Mutations in a minibinder against the cyclin-dependent kinases regulatory subunit

The target is the eukaryotic cyclin-dependent kinases regulatory subunit.

Target sequence: MSGTAHNGFYYSRKYYDDVYEYRHVIMPEEMVKKYNFDHLLSEQEWRGLGIQMSQGWVHYDYHKPEPNILMFRRPHDGNIPEDAQ

Starting binder: SKEYKYSFKKMLLEFVAGVDKIKRKNLTPKERLKEILNLLKGVFLPKDPELYKEFLEKNKKYIKEVANQ

The two are predicted to dock like this:
């Protein structure tokens, strides 16, 4: 139904507004404890953790109670997949 | 079990996405709180009432903070 697991990471389905497409990633808890994230990650940083996504994604927020959830978005060109509602 | 862990991750991400959507609405703090609490109930309560209670308690401060932004 939604989300896929890959190498211990769980990737959400995409969702959209008029400007951005969004996707969120759950990291393994042991990994987030090791790094103690207190800043938004650059692409180089989150790829270095093993997160695999296409180009253009920006880490824009954390879900504070569960900081192992990284929230990503990128601009879209207005082409929203019919099954992404 | 595996099904429980998958189901929780799915519910958690639905909640995260729902809160993010609510934050972008032009709502009063009271309206925002009501919507977040309804979202939490709708996502968790039908599947696992005990998890719903635990998650609400664990996230109570966060929910209040987001509602008052």
């Amino acid at each position: 139904m939604s989300g896929t697991a890959h190498n211990g990471f769980y990737y959400s389905r995409k969702y959209y507004d008029d400007v951005y497409e969004y996707r969120h990633v759950i990291m393994p808890e042991e990994m987030v404890k090791k790094y103690n994230f207190d800043h938004l990650l650059s692409e180089q940083e989150w790829r270095g953790l093993g997160i695999q996504m296409s180009q253009g994604w920006v880490h824009y927020d954390y879900h504070k109670p569960e900081p192992n959830i990284l929230m990503f978005r990128r601009p879209h060109d207005g082409n929203i997949p019919e099954d992404a509602q | 079990s595996k099904e429980y862990k998958y189901s929780f991750k799915k519910m958690l991400l639905e909640f995260v996405a729902g809160v993010d959507k609510i934050k972008r609405k032009n709502l009063t703090p009271k309206e925002r709180l009501k919507e977040i609490l309804n979202l939490l109930k709708g996502v968790f309560l039908p599947k696992d009432p005990e998890l719903y209670k635990e998650f609400l308690e664990k996230n109570k401060k966060y929910i209040k903070e987001v509602a008052n932004q």

All structures and binding outcomes here are computed predictions, untested by experiment.

1. In the binder's first helix, Ala17 rests against target Tyr15. Does tyrosine in place of Ala17 cost any binding? Result: Yes, predicted binding falls sharply, and the starting binder remains the working design. The mutant has no reliable bound position, possibly because a large ring cannot fit where a methyl group sat.

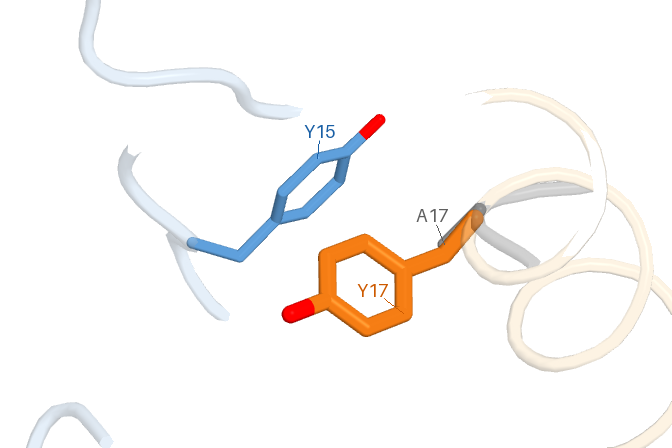
Tyrosine in place of Ala17, overlaid on the earlier pose beside target Tyr15, with the old side chain gray, the new one orange and the target's residue blue. Here and below, any dashes link polar atoms that lie close in one sampled model; the text goes by what most predictions agree on, which may be fewer bonds.

2. Phe15, also in the first helix, contacts target His63. With isoleucine in place of Phe15, does the binder hold on as well as before? Result: Yes, about as well in the prediction, though Phe15 is retained. Ile15 makes no lasting target contact, binder Leu12 leaves target Glu66, and binder Lys23 loses its salt bridge to target Asp61. These contacts seem dispensable here.

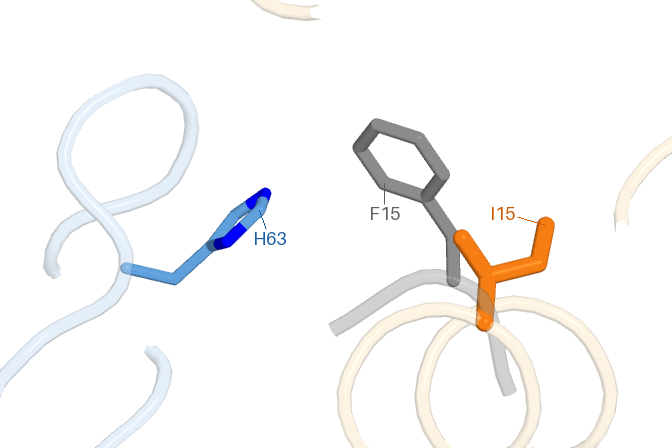
Isoleucine in place of Phe15, beside target His63.

3. The binder's first-helix Lys9 lies against target Tyr10 and Ile26. Would a mutant with valine in place of Lys9 outcompete the working design? Result: No, it is predicted to lose by a wide margin, so Lys9 stays. No dependable complex emerges. Valine may be too short to cover the two strand residues that lysine reaches.

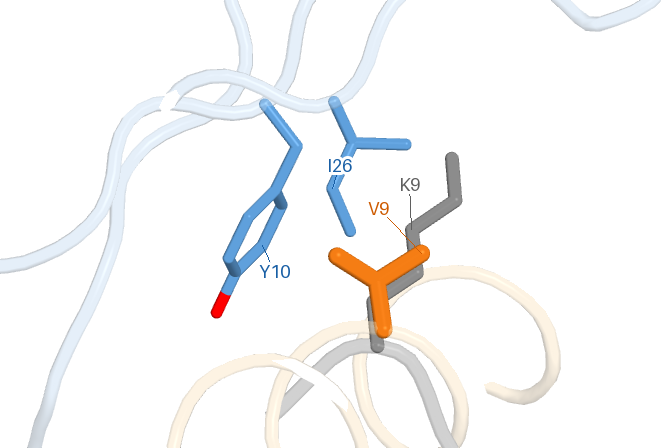
Valine in place of Lys9, overlaid on the earlier pose with target Tyr10 and Ile26.

4. Tyr6, early in the binder's first helix, also leans on target Tyr10. Does glutamate in place of Tyr6 sacrifice binding? Result: No, predicted binding improves, and Glu6 enters the working design. It only grazes target Ala5 and Tyr10, so contacts do not explain the gain. Its negative charge might suit a helix rich in lysines.

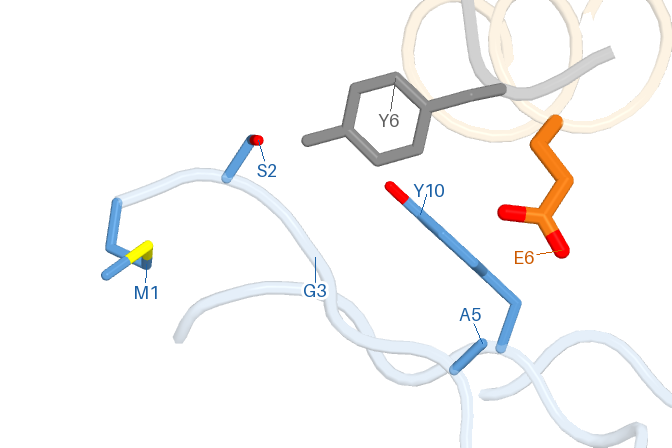
Glutamate in place of Tyr6, with nearby target residues including Ala5 and Tyr10.

5. Further along that helix, Asp20 hydrogen-bonds to target Tyr15 and Tyr60 and touches target Met71. With leucine in place of Asp20, is the target held as firmly? Result: No, the predicted hold is far weaker, and Asp20 stays. The mutant cannot be placed with confidence. Leucine's side chain forms no hydrogen bonds, which probably deprives both tyrosines of a partner.

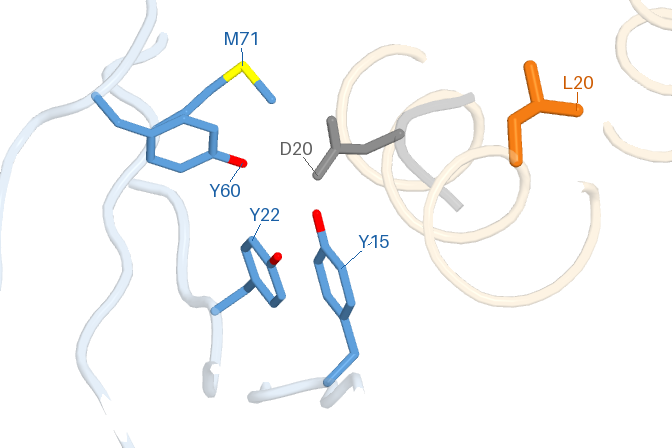
Leucine in place of Asp20, overlaid on the earlier pose with target Tyr15, Tyr22, Tyr60 and Met71.

6. In the binder's third helix, Asn59 just brushes target Pro65. Would glutamate in place of Asn59 give a stronger competitor for the target? Result: No, the mutant is expected to lose heavily and is set aside. It has no trustworthy bound arrangement. So faint a contact hardly explains this, although the added charge might repel target Glu66 in the same loop.

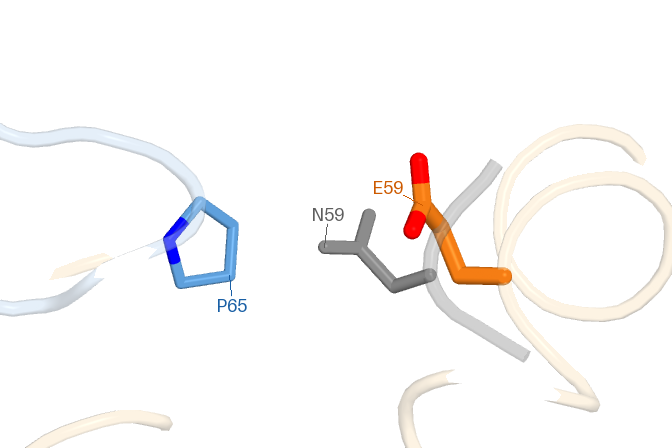
Glutamate in place of Asn59, overlaid on the earlier pose beside target Pro65.

7. Leu13, midway along the first helix, nestles among target Tyr10, Ser12 and Ile26. Does histidine in place of Leu13 carry a cost? Result: Yes, much of the predicted binding is lost, so Leu13 remains. How the mutant would dock is uncertain. A rigid, polar ring likely fits this largely hydrophobic patch poorly.

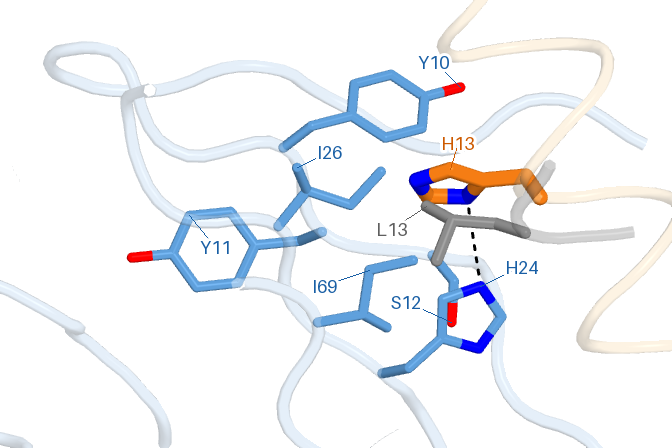
Histidine in place of Leu13, among target residues including Tyr10, Ser12 and Ile26.

8. Binder Lys9 still spans target Tyr10 and Ile26. With isoleucine in place of Lys9, does the binder hold on as well? Result: No, its modelled hold is weaker, and lysine is kept. Ile9 touches the same two residues, so lost partners are not the explanation. Taken with valine, this suggests that lysine's reach, charge or greater helix-forming tendency matters.

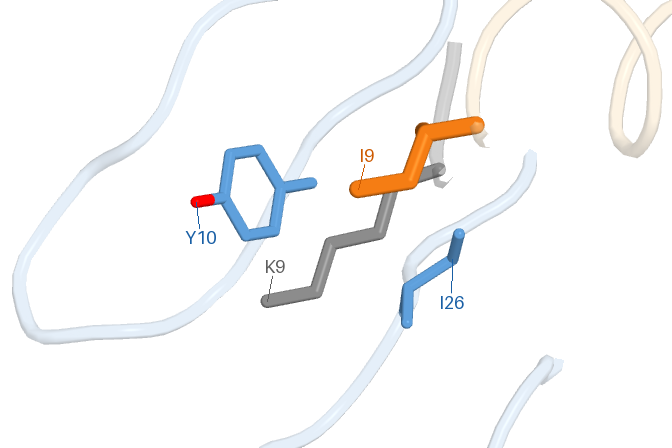
Isoleucine in place of Lys9, beside target Tyr10 and Ile26.

9. Binder Asp20 links target Tyr15 and Tyr60 through hydrogen bonds, next to target Met71. Would a mutant with tryptophan in place of Asp20 beat the working design? Result: No, it is predicted to lose and is dropped. Its placement on the target is unreliable. Like leucine, tryptophan lacks aspartate's hydrogen-bond acceptors, and extra hydrophobic surface apparently does not compensate.

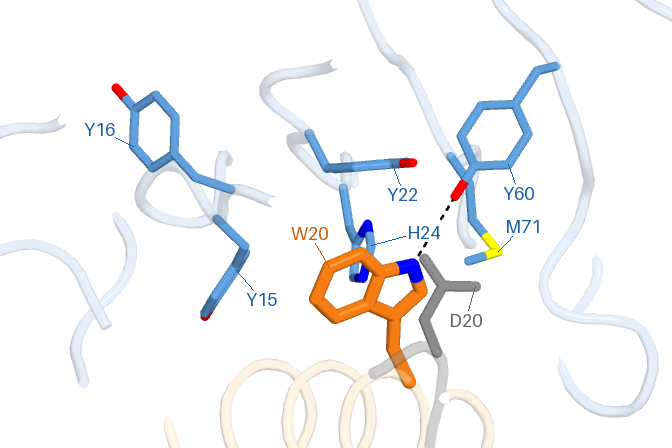
Tryptophan in place of Asp20, among target residues including Tyr15, Tyr60 and Met71.

10. The binder's first-helix Leu12 touches target Glu66 and Ile69. Is any binding lost with lysine in place of Leu12? Result: No, computed binding rises, and Lys12 joins the working design. It gives up Ile69 but lies against Glu66 and forms a salt bridge with it. A positive tip probably suits this acidic loop residue better than hydrocarbon alone.

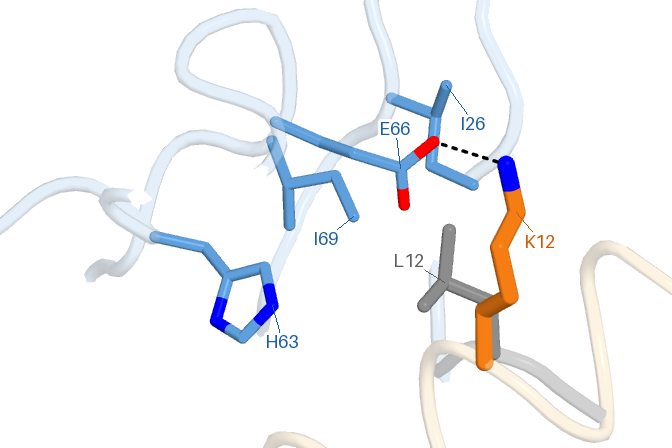
Lysine in place of Leu12, with target Ile26, His63, Glu66 and Ile69.

11. Binder Lys12 now pairs with target Glu66. Does the grip hold up with histidine in place of Lys12? Result: No, it is predicted to weaken, so Lys12 stays. His12 touches target Glu66 and Ile69, as leucine did, without a salt bridge. Histidine is mostly uncharged at neutral pH, which supports charge as lysine's advantage.

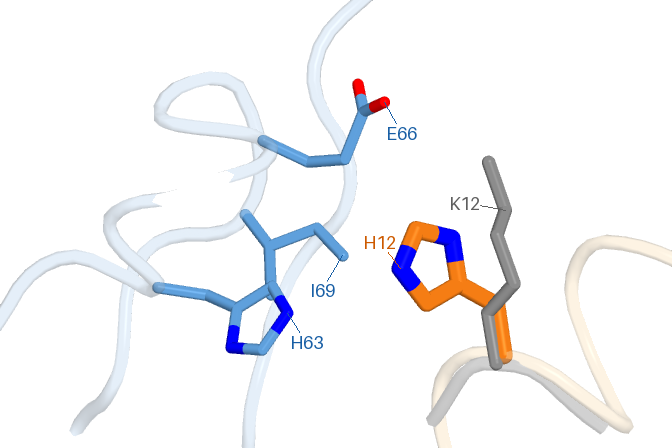
Histidine in place of Lys12, with target His63, Glu66 and Ile69.

12. Lys10, in the first helix, meets Met1 and Ser2 at the target's amino terminus. Would a mutant with aspartate in place of Lys10 outcompete the working design? Result: Yes, it is predicted to, and Asp10 is carried forward. It contacts target Ser2 and Tyr10 and hydrogen-bonds to target Tyr10 and the Gly3 backbone, plausibly securing the target's tail beside its strand. Binder Asp20 also gains packing against target Tyr60.

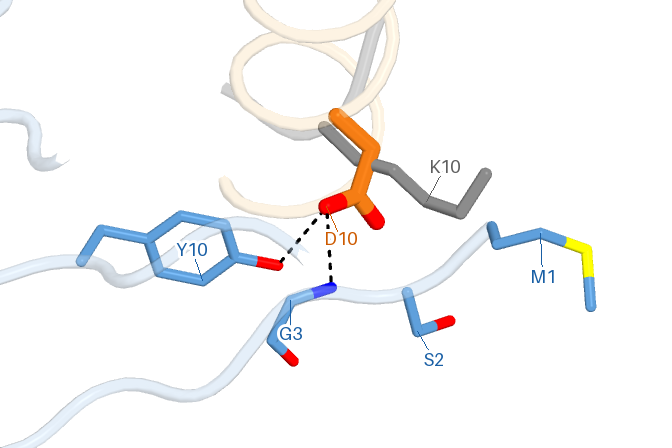
Aspartate in place of Lys10, with target Met1, Ser2, Gly3 and Tyr10.

13. Binder Asp10 hydrogen-bonds to target Gly3 and Tyr10 and touches target Ser2. Does histidine in place of Asp10 cost anything? Result: Yes, predicted binding drops, and aspartate is kept. His10 retains only the Ser2 contact. Neither histidine nor lysine makes the two hydrogen bonds, which points to those bonds as aspartate's contribution.

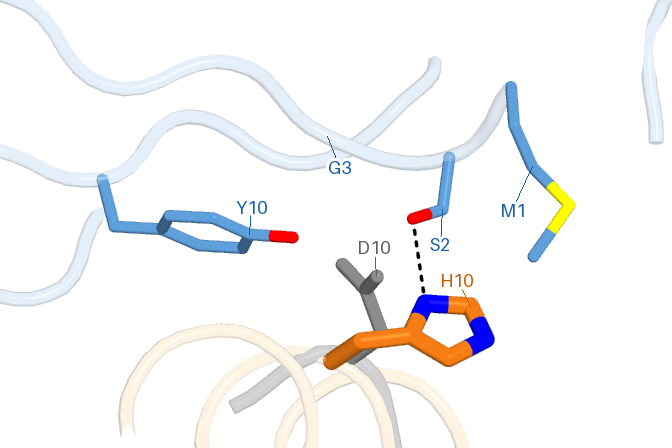
Histidine in place of Asp10, with target Met1, Ser2, Gly3 and Tyr10.

14. Phe55, in the binder's third helix, has no persistent contact with the target. With methionine in place of Phe55, does the binder hold on as well? Result: Yes, and even better in the prediction, so Met55 enters the working design. It too lacks a stable target contact, but binder Lys58 gains a salt bridge to target Glu66. The benefit may be indirect, with flexible methionine letting the helix settle differently.

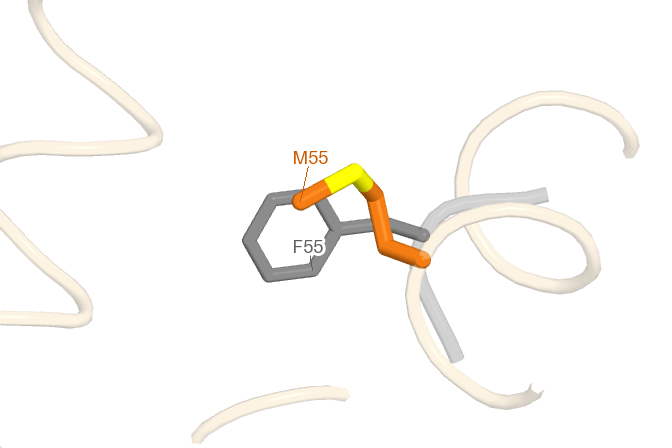
Methionine in place of Phe55, with no target residue near enough to draw.

15. Binder Ala17 still sits against target Tyr15. Would valine in place of Ala17 win a competition for the target? Result: No, the mutant is expected to lose, and alanine stays. Val17 touches target Met1 as well as Tyr15, but binder Leu13 loses contact with target His24. As with tyrosine, added bulk probably keeps the helix from seating closely.

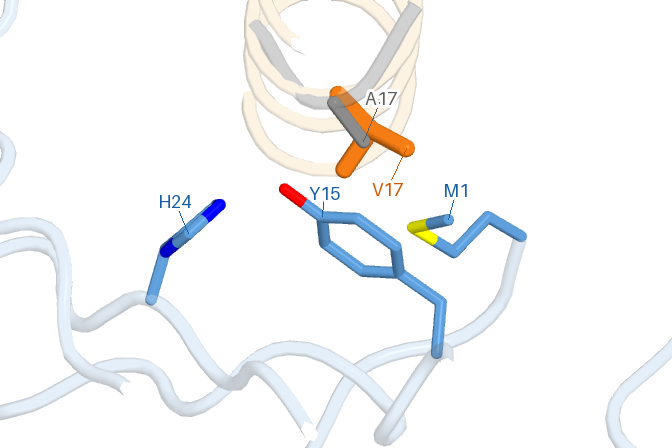
Valine in place of Ala17, with target Met1, Tyr15 and His24.

16. Binder Phe15 lies against target His63. Does glutamine in place of Phe15 give up any binding? Result: Yes, the predicted loss is large, and Phe15 remains. No convincing bound structure appears. Since isoleucine is tolerated without touching His63, the position probably needs hydrophobic character, perhaps to support the binder's own fold.

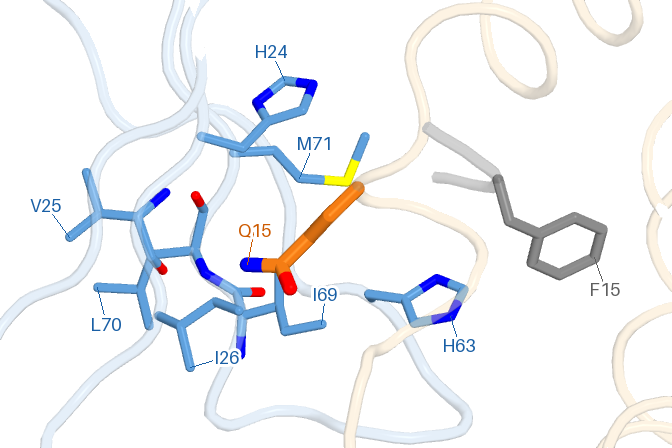
Glutamine in place of Phe15, overlaid on the earlier pose with target residues including His63, Ile69 and Met71.

17. Thr28 sits in a binder loop with no regular target partner. With serine in place of Thr28, is the target held as well as before? Result: Yes, the modelled hold is about equal, and the working design is unchanged. Ser28 has no such partner either, so removing a methyl group here likely matters little.

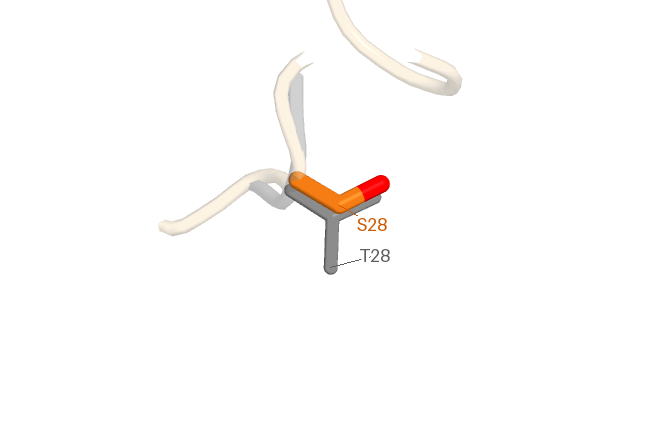
Serine in place of Thr28, with no target residue within drawing range.

18. The binder's third-helix Leu56 does not consistently touch the target. Would a mutant with lysine in place of Leu56 outcompete the working design? Result: Plausibly not; they are predicted to be evenly matched, and Leu56 is kept. Lys56 also makes no lasting contact, which may be why such different side chains serve equally.

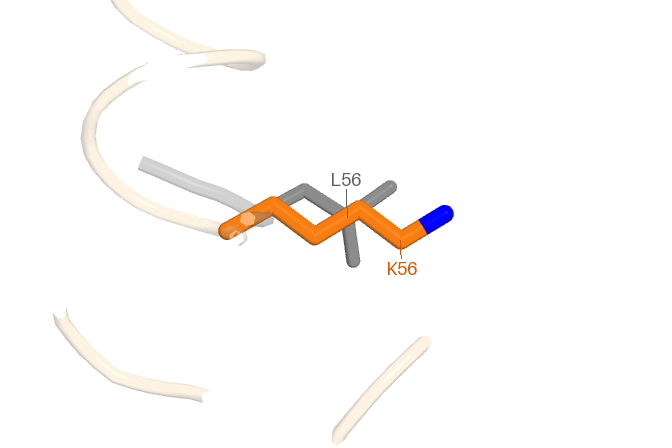
Lysine in place of Leu56, with no target residue close enough to show.

19. Tyr62, in the third helix, covers target loop residues His63, Lys64 and Pro65. Does asparagine in place of Tyr62 cost binding? Result: Yes, computed binding declines, so Tyr62 stays. Asn62 reaches only Pro65, and binder Phe15 loses target His63, although binder Asn59 gains a hydrogen bond to it. That bond apparently cannot replace the ring's broad coverage.

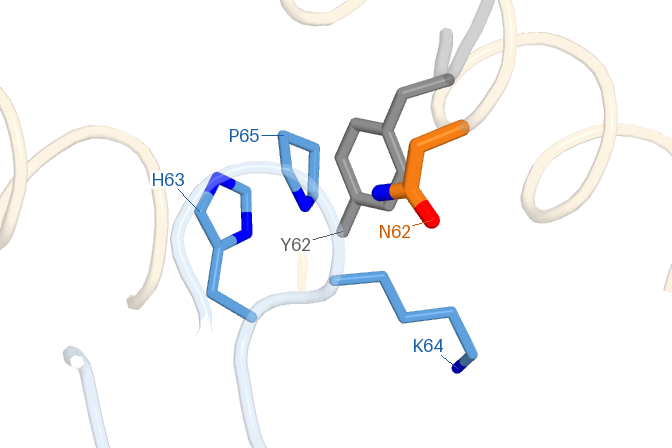
Asparagine in place of Tyr62, with target His63, Lys64 and Pro65.

The best design overall carries Glu6, Asp10, Lys12 and Met55. It is predicted to bind far better than the starting binder, and its interface is modelled with confidence.

Final binder: SKEYKESFKDMKLEFVAGVDKIKRKNLTPKERLKEILNLLKGVFLPKDPELYKEMLEKNKKYIKEVANQ

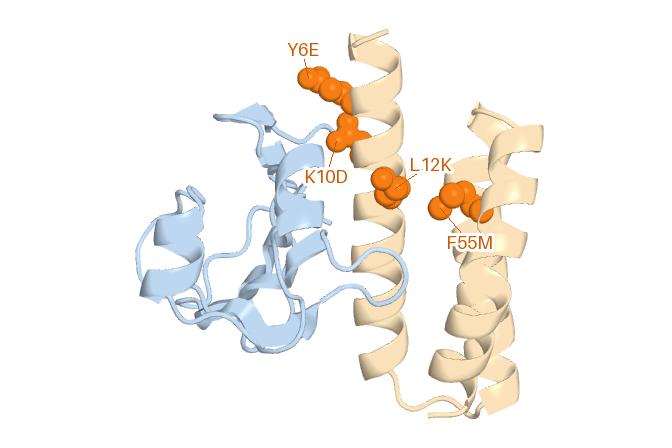
The final complex, with the target pale blue, the binder pale orange and side chains that differ from the start as orange spheres.

Against this target, the predictions favor a first helix with a hydrophobic center: binder Leu13 against target Tyr10, Ser12, His24 and Ile26, and binder Val16, never varied here, against target His24, His63, Ile69 and Met71. Around it they favor matched polar groups: aspartate at 10 for target Gly3 and Tyr10, aspartate at 20 for target Tyr15 and Tyr60, and lysine at 12 for target Glu66. They also prefer glutamate over tyrosine at 6, a long lysine at 9, a hydrophobic residue at 15 and a small alanine at 17.

In the third helix, they favor a broad ring at 62 over the target's His63 to Pro65 loop, and methionine at 55, which accompanies a salt bridge from binder Lys58 to target Glu66. They argue against valine or isoleucine at 9, histidine at 10, 12 or 13, a polar residue at 15, bulk at 17, hydrophobic replacements at 20 and glutamate at 59.